# Minibinder variants against a DUF86 domain-containing protein

The target is a DUF86 domain-containing protein from Cyanophyceae.

Target sequence: MKRDPRAFLSDVIEAGHAIQKAVDCISVDDYCKSRLIRSSVEREFTIIGEALSQLSRRDLDLFIQIDQAPQIISFRNKLTHDYVAINDQLVWGVIQGSLPALLAQCTQLLIELNGA

Starting binder sequence: GEGERRNRRAFLEFRYEDNKKQIPYNKRRIAATKKDIKRTKKSGLSGAEKKQRVKELRQKIRALRKLIRKLHRQKRDAARQLKEL

In silico complex, binder last:
């Protein structure tokens, strides 16, 4: 049975915007020094990873159109299972290097699904 | 800067290693899906239900093959970018 993929895309978009707001106007150094910001960002990445995992199981064709989705899921798994070994530089790299494209692709896919 | 270069290296190393692990994982998903096709054909489902489920499982195999090709490209791109650092 196929669930509506729009719910998962919306979850990714909302959580990703929350991450961008949380790190807006701060440096990587500020990020590394704030346990509250790091915990919030990590929580939001958990939401993203869960939504992408659901999408992978329910609509693989849509999932493969999201270029960074497999790596984001693996990254989230690292956050939940390897907390002590979390590299804040890696988290910051994902925020800067993957998150904007992820959000743009999910937003475009949501628009296309709404117009279908 | 040195911090930005370190962040980019960490990100690219993660991408490279993760894609390297995901390729055999997804090849195993294809093998498992082929077994599911065989089980479906031997099941107690109606003929129409069998045809629909086999079609869906074959679609899954095609999608997994596309994913594996993308993972190979992403791994190669990450390796190239790491050399440029």

All structures and outcomes described here are computed predictions, not laboratory measurements.

## Lys70Asn

Lys70Asn, in the binder's second helix, is predicted to improve binding over the starting design. The lysine forms a salt bridge with target Asp67 and a hydrogen bond to the backbone of target Ile64. Asparagine keeps only the backbone bond, so the contacts do not explain the gain. This candidate becomes the baseline, the best design so far and the one that receives the next mutation.

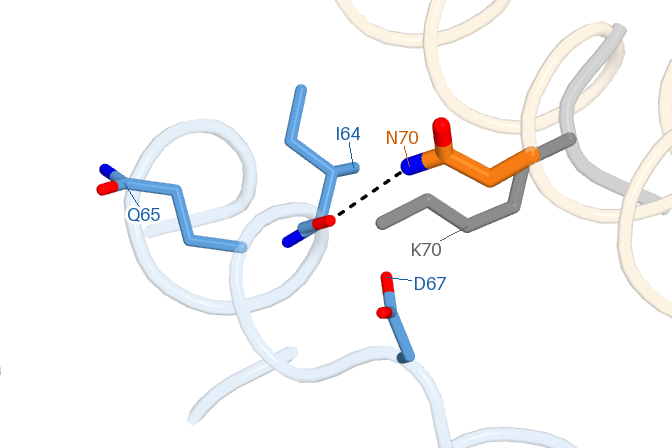
Lys70Asn, with the old side chain in gray, the new one in orange, and target Ile64, Gln65 and Asp67 in blue. Only one of the repeated predictions is pictured each time, with dashes for its possible hydrogen bonds; only those that persist from model to model count as bonds in the text.

## Asn7Ala

With Asn7Ala, in the first helix, the candidate is expected to be a much stronger binder. Asparagine rests against target Gln89. Alanine touches both Gln89 and target Trp92, and its backbone hydrogen-bonds to Gln89. Binder Glu4 also settles against target Val28 and Trp92, hydrogen-bonding to the latter. Removing a polar amide may let this end of the helix seat better on a partly nonpolar surface. Ala7 joins the baseline.

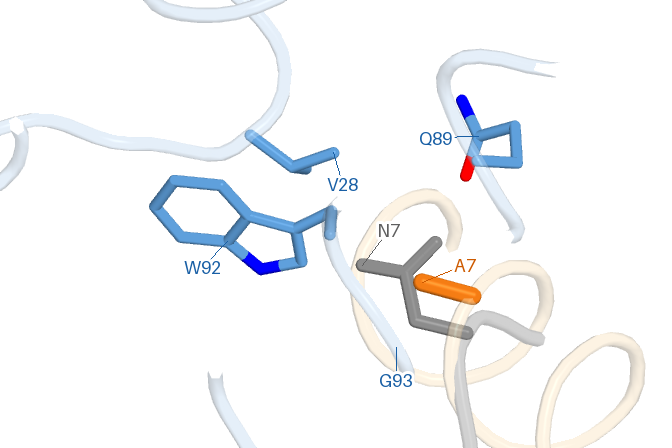
Asn7Ala beside target Val28, Gln89, Trp92 and Gly93.

## Arg15Met/Lys66Ile

Together, Arg15Met/Lys66Ile are predicted to be helpful. In the first helix, Arg15 hydrogen-bonds to target Gln68 and Ser98, whereas methionine lies against target Gln68 and Gln71. In the second, position 66 stays on target Ile64, now with a matching hydrophobic side chain. Binder Asp18 gains a hydrogen bond to Gln71 and Asn70 regains its intermittent bond to the Ile64 backbone, while binder Gln74 loses its bond to the backbone of target Asp67. Neither mutation can be credited alone, and both are carried forward.

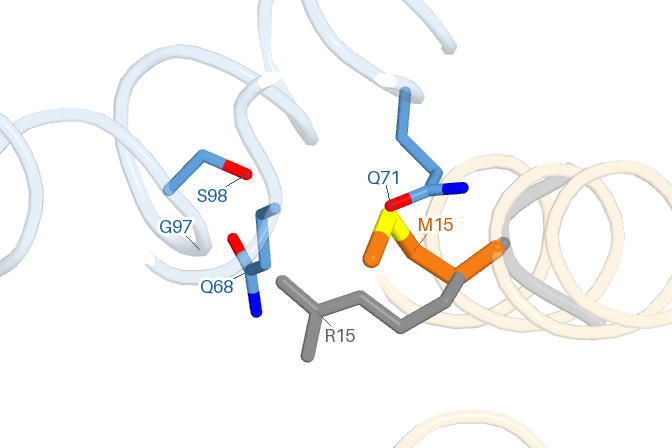
Arg15Met with target Gln68, Gln71, Gly97 and Ser98.

## Phe11Tyr/Gln74Met

Phe11Tyr/Gln74Met is predicted to leave binding about the same. Tyrosine keeps the ring's place on target Gly93, Val94, Gly97 and Ser98, adding hydrogen bonds to target Gln68, Ser98 and the Gly97 backbone. Met74 trades hydrogen bonds to target Gln71 and the Gln68 backbone for simple contact with target Asp67 and Gln68. The effects may cancel, or both may be small. The baseline is unchanged.

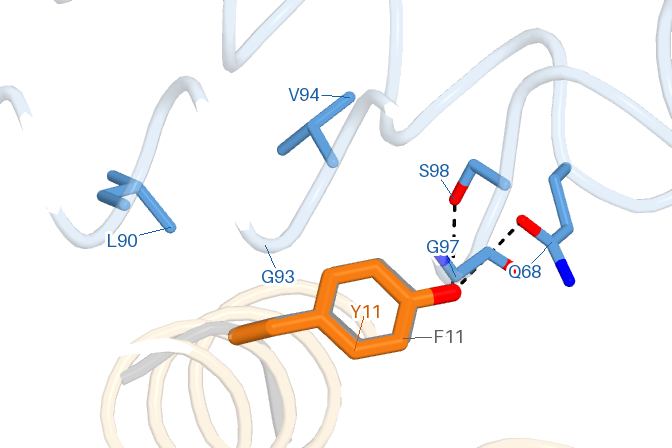
Phe11Tyr among target Gln68, Gly93, Val94, Gly97 and Ser98.

## Phe14Ser

Phe14Ser is predicted to impair binding. From the first helix, the phenylalanine ring reaches target Gln71, Ser74, Phe75, Lys78 and Leu90, while serine reaches only Leu90. Binder Asp18 and Gln74 also lose hydrogen bonds to Gln71, as does binder Gln22 to Ser74. A small polar side chain probably leaves this largely nonpolar pocket unfilled. The baseline keeps Phe14.

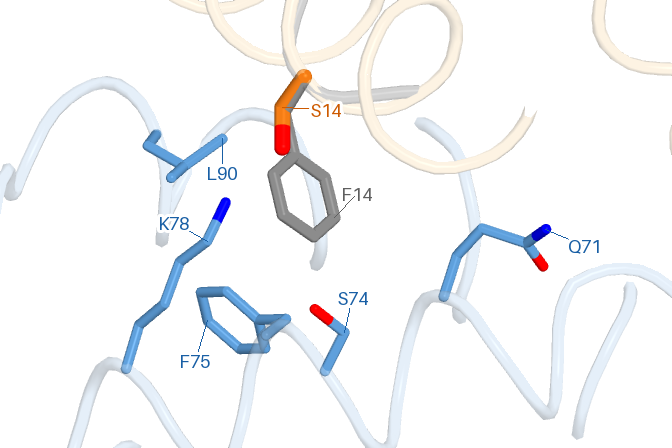
Phe14Ser with target Gln71, Ser74, Phe75, Lys78 and Leu90.

## Gly3Ser

Near the binder's N-terminus, Gly3Ser is predicted to be harmless but no help. Glycine only grazes target Val28 and Gln89, and serine adds a hydrogen bond to target Asp29. At the edge of an interface, such a bond may be worth little more than the bond to water it replaces. The mutation is not kept.

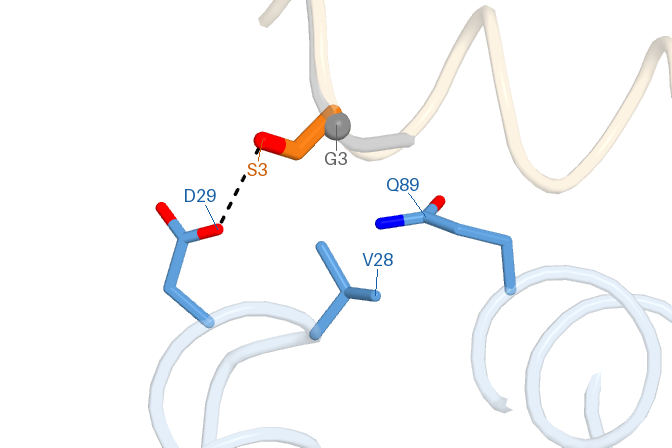
Gly3Ser near target Val28, Asp29 and Gln89.

## Ala7Ile

The Ala7Ile candidate is expected to bind about as well as the baseline. Isoleucine still touches target Gln89 and Trp92 and extends to Val28, but the backbone hydrogen bond to Gln89 disappears. Binder Ala10 leaves target Leu90, and binder Gln22 and Gln74 lose some hydrogen bonding. Since a larger residue fits, asparagine's drawback here is more likely polarity than size. Ala7 stays.

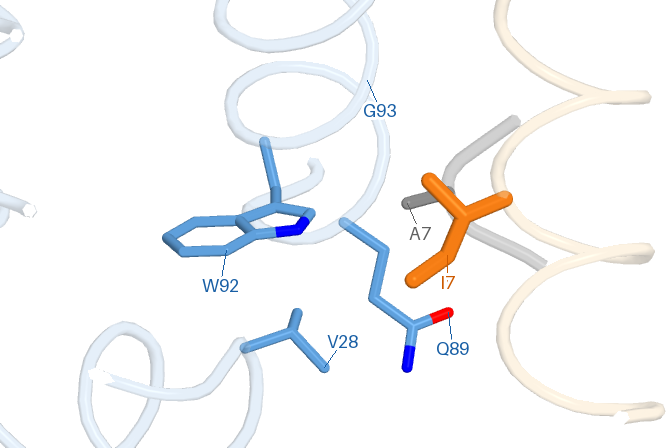
Ala7Ile beside target Val28, Gln89, Trp92 and Gly93.

## Phe14Gln

Phe14Gln is expected to give a weaker binder. Although longer than serine, glutamine likewise retains only the contact with target Leu90. Hydrogen bonds from binder Asp18, Gln22 and Gln74 to target Gln71, Ser74 and the Gln68 backbone, respectively, are lost too. Length alone apparently cannot replace a broad hydrophobic ring, and the mutation is dropped.

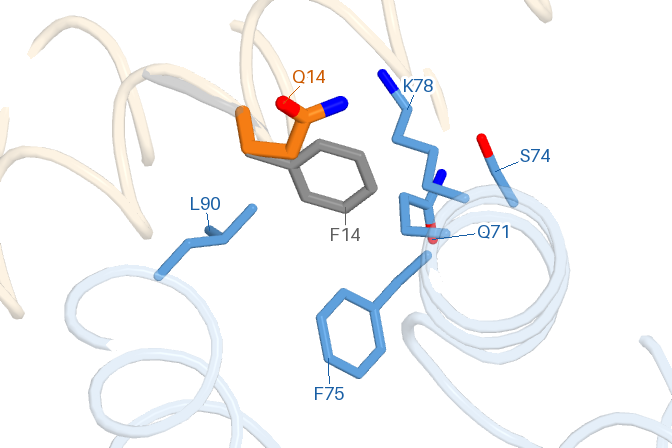
Phe14Gln among target Gln71, Ser74, Phe75, Lys78 and Leu90.

## Arg8Phe

Predicted binding is essentially unaffected by Arg8Phe. This first-helix arginine has no lasting contact with the target, and phenylalanine merely brushes target Gly97, while binder Gln74 loses its hydrogen bond to target Gln71. The ring probably buries too little surface to matter. The baseline retains Arg8.

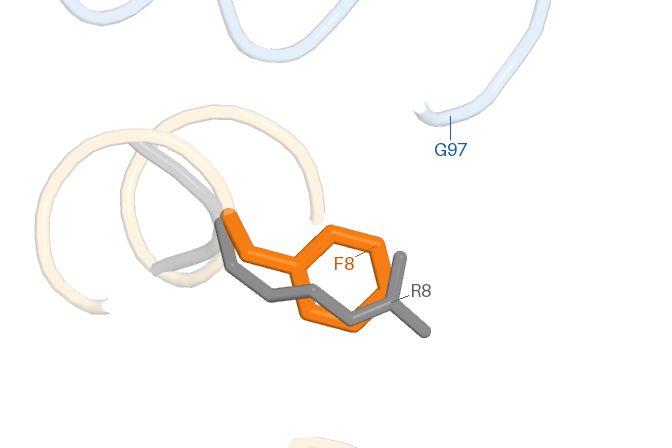
Arg8Phe near target Gly97.

## Phe11Trp

Phe11Trp is predicted to be neutral. Tryptophan covers target Gly93, Val94 and Gly97 as phenylalanine does, and hydrogen-bonds to target Ser98. In the second helix, binder Asn70 and Gln74 lose their hydrogen bonds to the target. Glycines leave a shallow stretch on a helix surface, which may explain why either flat ring is accepted. Phe11 remains.

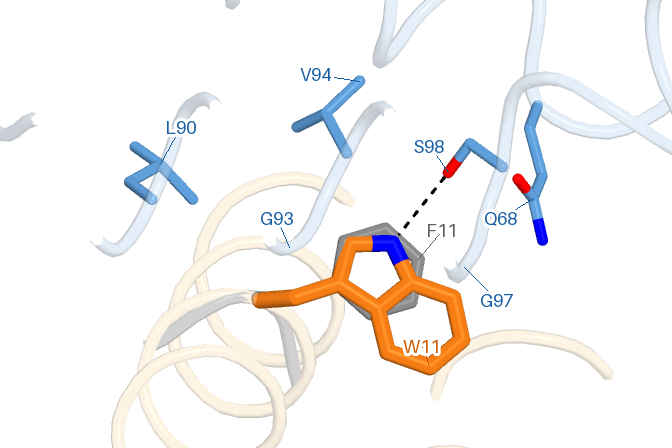
Phe11Trp with target Gly93, Val94, Gly97 and Ser98.

## Phe11Tyr/Asp18Tyr

Phe11Tyr/Asp18Tyr is predicted to impair binding severely. Tyr11 makes the same contacts as in the neutral Phe11Tyr/Gln74Met candidate. Farther along the first helix, Asp18 hydrogen-bonds to target Gln71 and Ser74, whereas Tyr18 leans on them and on target Pro70 without bonding. Binder Gln22 and Asn70 lose their hydrogen bonds too, though binder Gln74 gains one to the backbone of target Asp67. A bulky ring disrupting this polar cluster is the likelier cause, but Asp18Tyr is not tested alone. Neither mutation is kept.

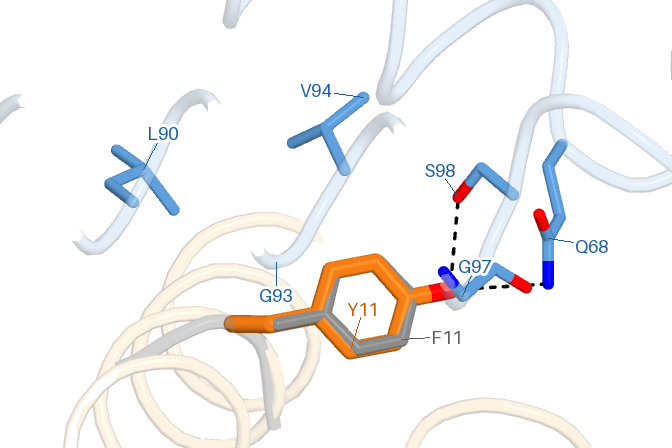
Phe11Tyr beside target Gln68, Gly93, Val94, Gly97 and Ser98.

## Arg6Lys

The conservative mutation Arg6Lys is predicted to be harmless, without any gain. Both side chains are positively charged and only skim target Gln89 from early in the first helix, so the interface hardly changes. The baseline stands.

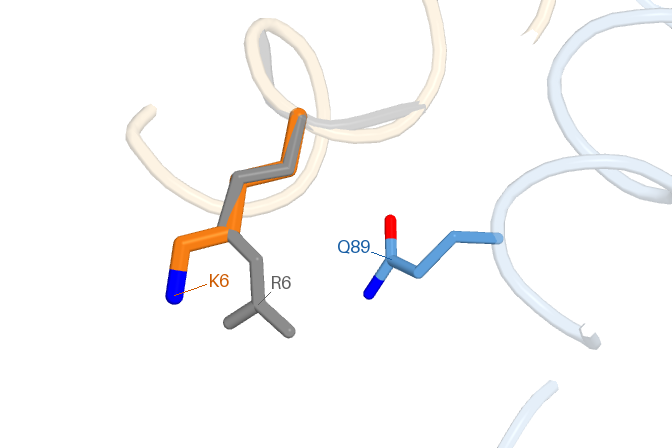
Arg6Lys next to target Gln89.

## Tyr25Arg/Gln59Arg

No real change in binding is expected from Tyr25Arg/Gln59Arg. Position 25, in the first helix, makes no consistent target contact with either side chain. In the second helix, Arg59 turns a hydrogen bond with target Asp61 into a salt bridge. A peripheral charge pair is probably well screened by water and so adds little. The pair is not adopted.

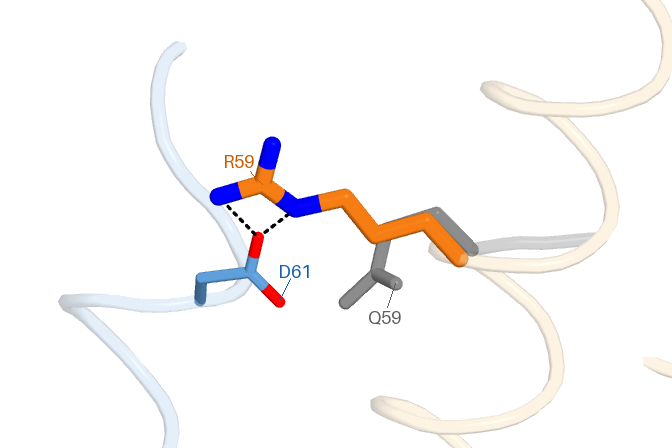
Gln59Arg with target Asp61.

## Leu64His/Leu67Arg

Leu64His/Leu67Arg, in the second helix, is predicted to be harmful. Binder Leu64 and Leu67 sit against target Leu60 and Ile64, respectively. Histidine loses stable contact, while arginine touches target Pro70 and hydrogen-bonds to the target backbone at Ile64, Ile66 and Asp67. Elsewhere in the binder, Ala63 meets target Ile64, Gln74 shifts its backbone partner from target Gln68 to Asp67, and Asn19 and Asn70 lose hydrogen bonds. The new polar bonds seem not to repay the lost hydrophobic contact, though each mutation's share is unknown. Both leucines stay.

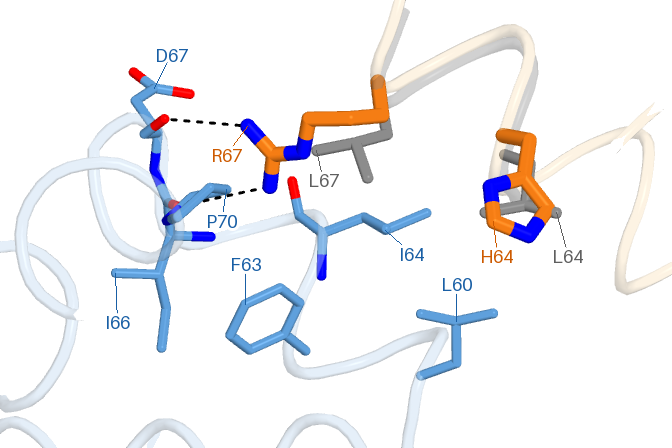
Leu64His/Leu67Arg with target Leu60, Phe63, Ile64, Ile66, Asp67 and Pro70.

## Ala10Leu

Ala10Leu is expected to make the binder neither stronger nor weaker. Leucine keeps alanine's contact with target Leu90 and adds target Gln89, but the backbone of binder Ala7, a helical turn away, no longer hydrogen-bonds to Gln89. The exchange may be roughly even, and Ala10 is retained.

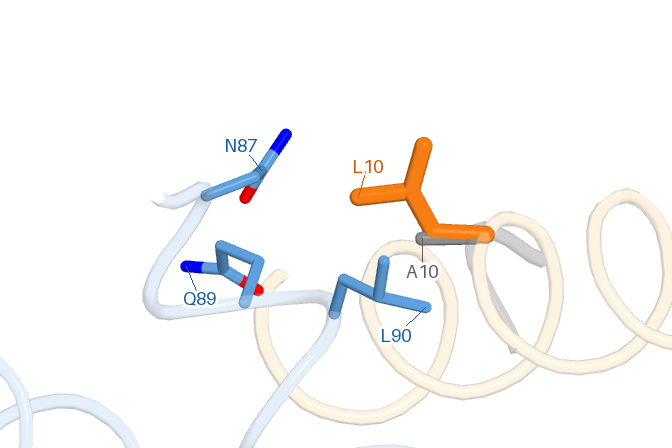
Ala10Leu near target Asn87, Gln89 and Leu90.

## Gln59Asn

Gln59Asn is predicted to make little difference. The shorter amide no longer holds target Asp61, which forms a salt bridge with binder Arg62 instead. Either that neighbor compensates or contact with Asp61 matters little, which would also fit the result with Arg59. The baseline keeps Gln59.

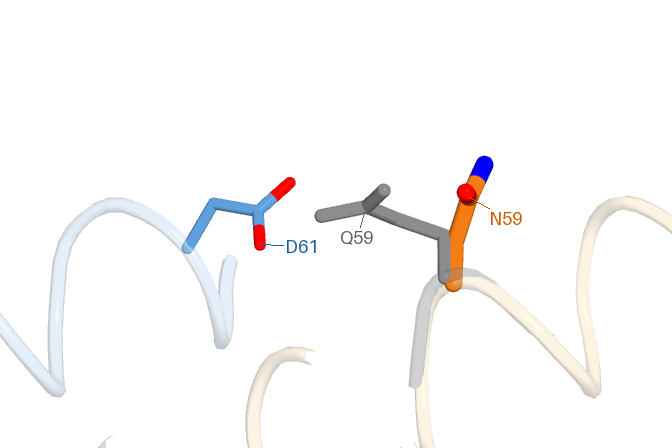
Gln59Asn beside target Asp61.

## Glu4Val/Gln22Leu

With Glu4Val/Gln22Leu, both in the first helix, predicted binding stays level. Val4 gives up target Trp92 and scarcely reaches target Val28. Leu22 replaces hydrogen bonds to target Ser74 and the Pro70 backbone with packing against target Pro70 and Gln71. Binder Asp18 lets go of Gln71 and Asn70 of the target Ile64 backbone, while binder Gln74 gains a hydrogen bond to target Asp67. The lost bonds appear replaceable, which also suggests that the Glu4 contacts alone do not explain the Asn7Ala gain. Neither mutation is carried forward.

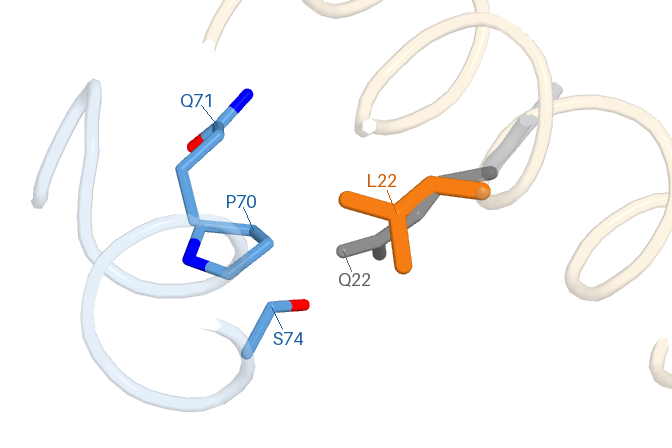
Gln22Leu with target Pro70, Gln71 and Ser74.

## Phe14Gln/Gln74Tyr

The Phe14Gln/Gln74Tyr candidate is expected to be a far weaker binder. Gln14 touches target Leu90 and hydrogen-bonds to target Lys78, but the rest of the ring's packing is gone. Tyr74 lies against target Asp67 and Gln68, bonding to Asp67 in place of target Gln71 and the Gln68 backbone. Binder Asp18 swaps its bond to Gln71 for a salt bridge with Lys78, and binder Gln22 loses its bond to target Ser74. Phe14Gln is already predicted to be harmful alone, and the larger drop suggests that Tyr74 adds a cost in this setting. The baseline is unchanged.

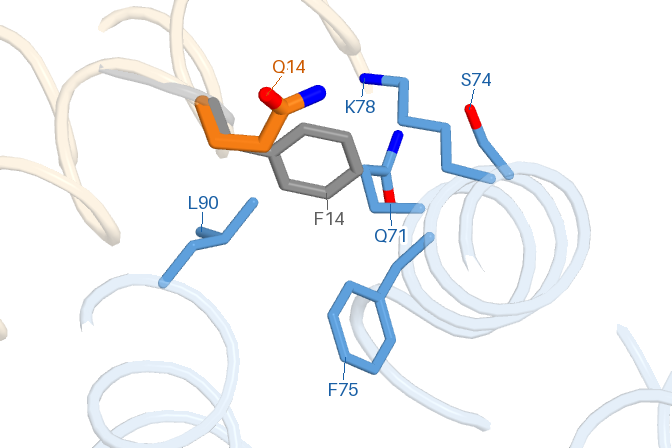
Phe14Gln beside target Gln71, Ser74, Phe75, Lys78 and Leu90.

## Asn7Ala/Arg15Met/Lys66Ile/Lys70Asn

The best design overall carries Asn7Ala/Arg15Met/Lys66Ile/Lys70Asn. It is expected to be a much stronger binder than the starting design, and its interface is modeled with confidence.

Final binder sequence: GEGERRARRAFLEFMYEDNKKQIPYNKRRIAATKKDIKRTKKSGLSGAEKKQRVKELRQKIRALRILIRNLHRQKRDAARQLKEL

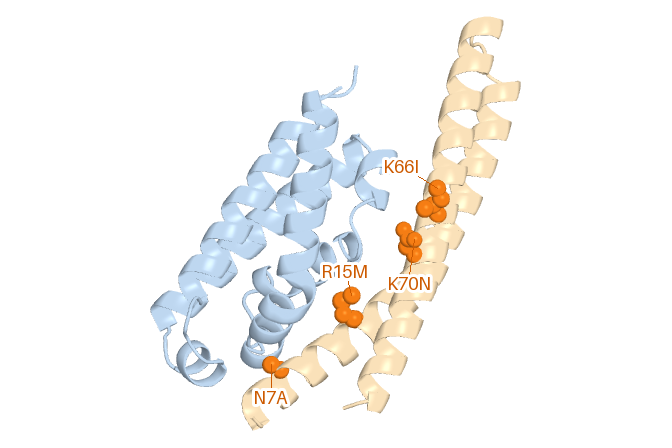
The whole final complex, with the target in pale blue, the binder in pale orange, and side chains that differ from the start as orange spheres.

## What the predictions favor

The predictions favor a binder that covers the target's nonpolar patches with both helices. On the first helix, Phe14 has the clearest support, filling the site around target Phe75 and Leu90. Position 11 accepts several aromatic rings over target Gly93 and Gly97, and position 7 prefers nonpolar alanine or isoleucine to asparagine beside target Trp92. On the second helix, Leu64 and Leu67 are favored as a pair against target Leu60 and Ile64. Binder Met15 and Ile66 are likewise supported only jointly.

Short polar side chains suit binder position 18, where aspartate bonds to target Gln71 and Ser74, and position 70, where asparagine fares better than lysine. The mutations tried at binder positions 3, 4, 6, 8, 10, 22, 25 and 59 make little predicted difference, even when they add a hydrogen bond or salt bridge. The changes to avoid are polar replacements for Phe14 and, on the evidence of paired mutations, polar replacements for Leu64 and Leu67 or a bulky ring at position 18 and possibly 74.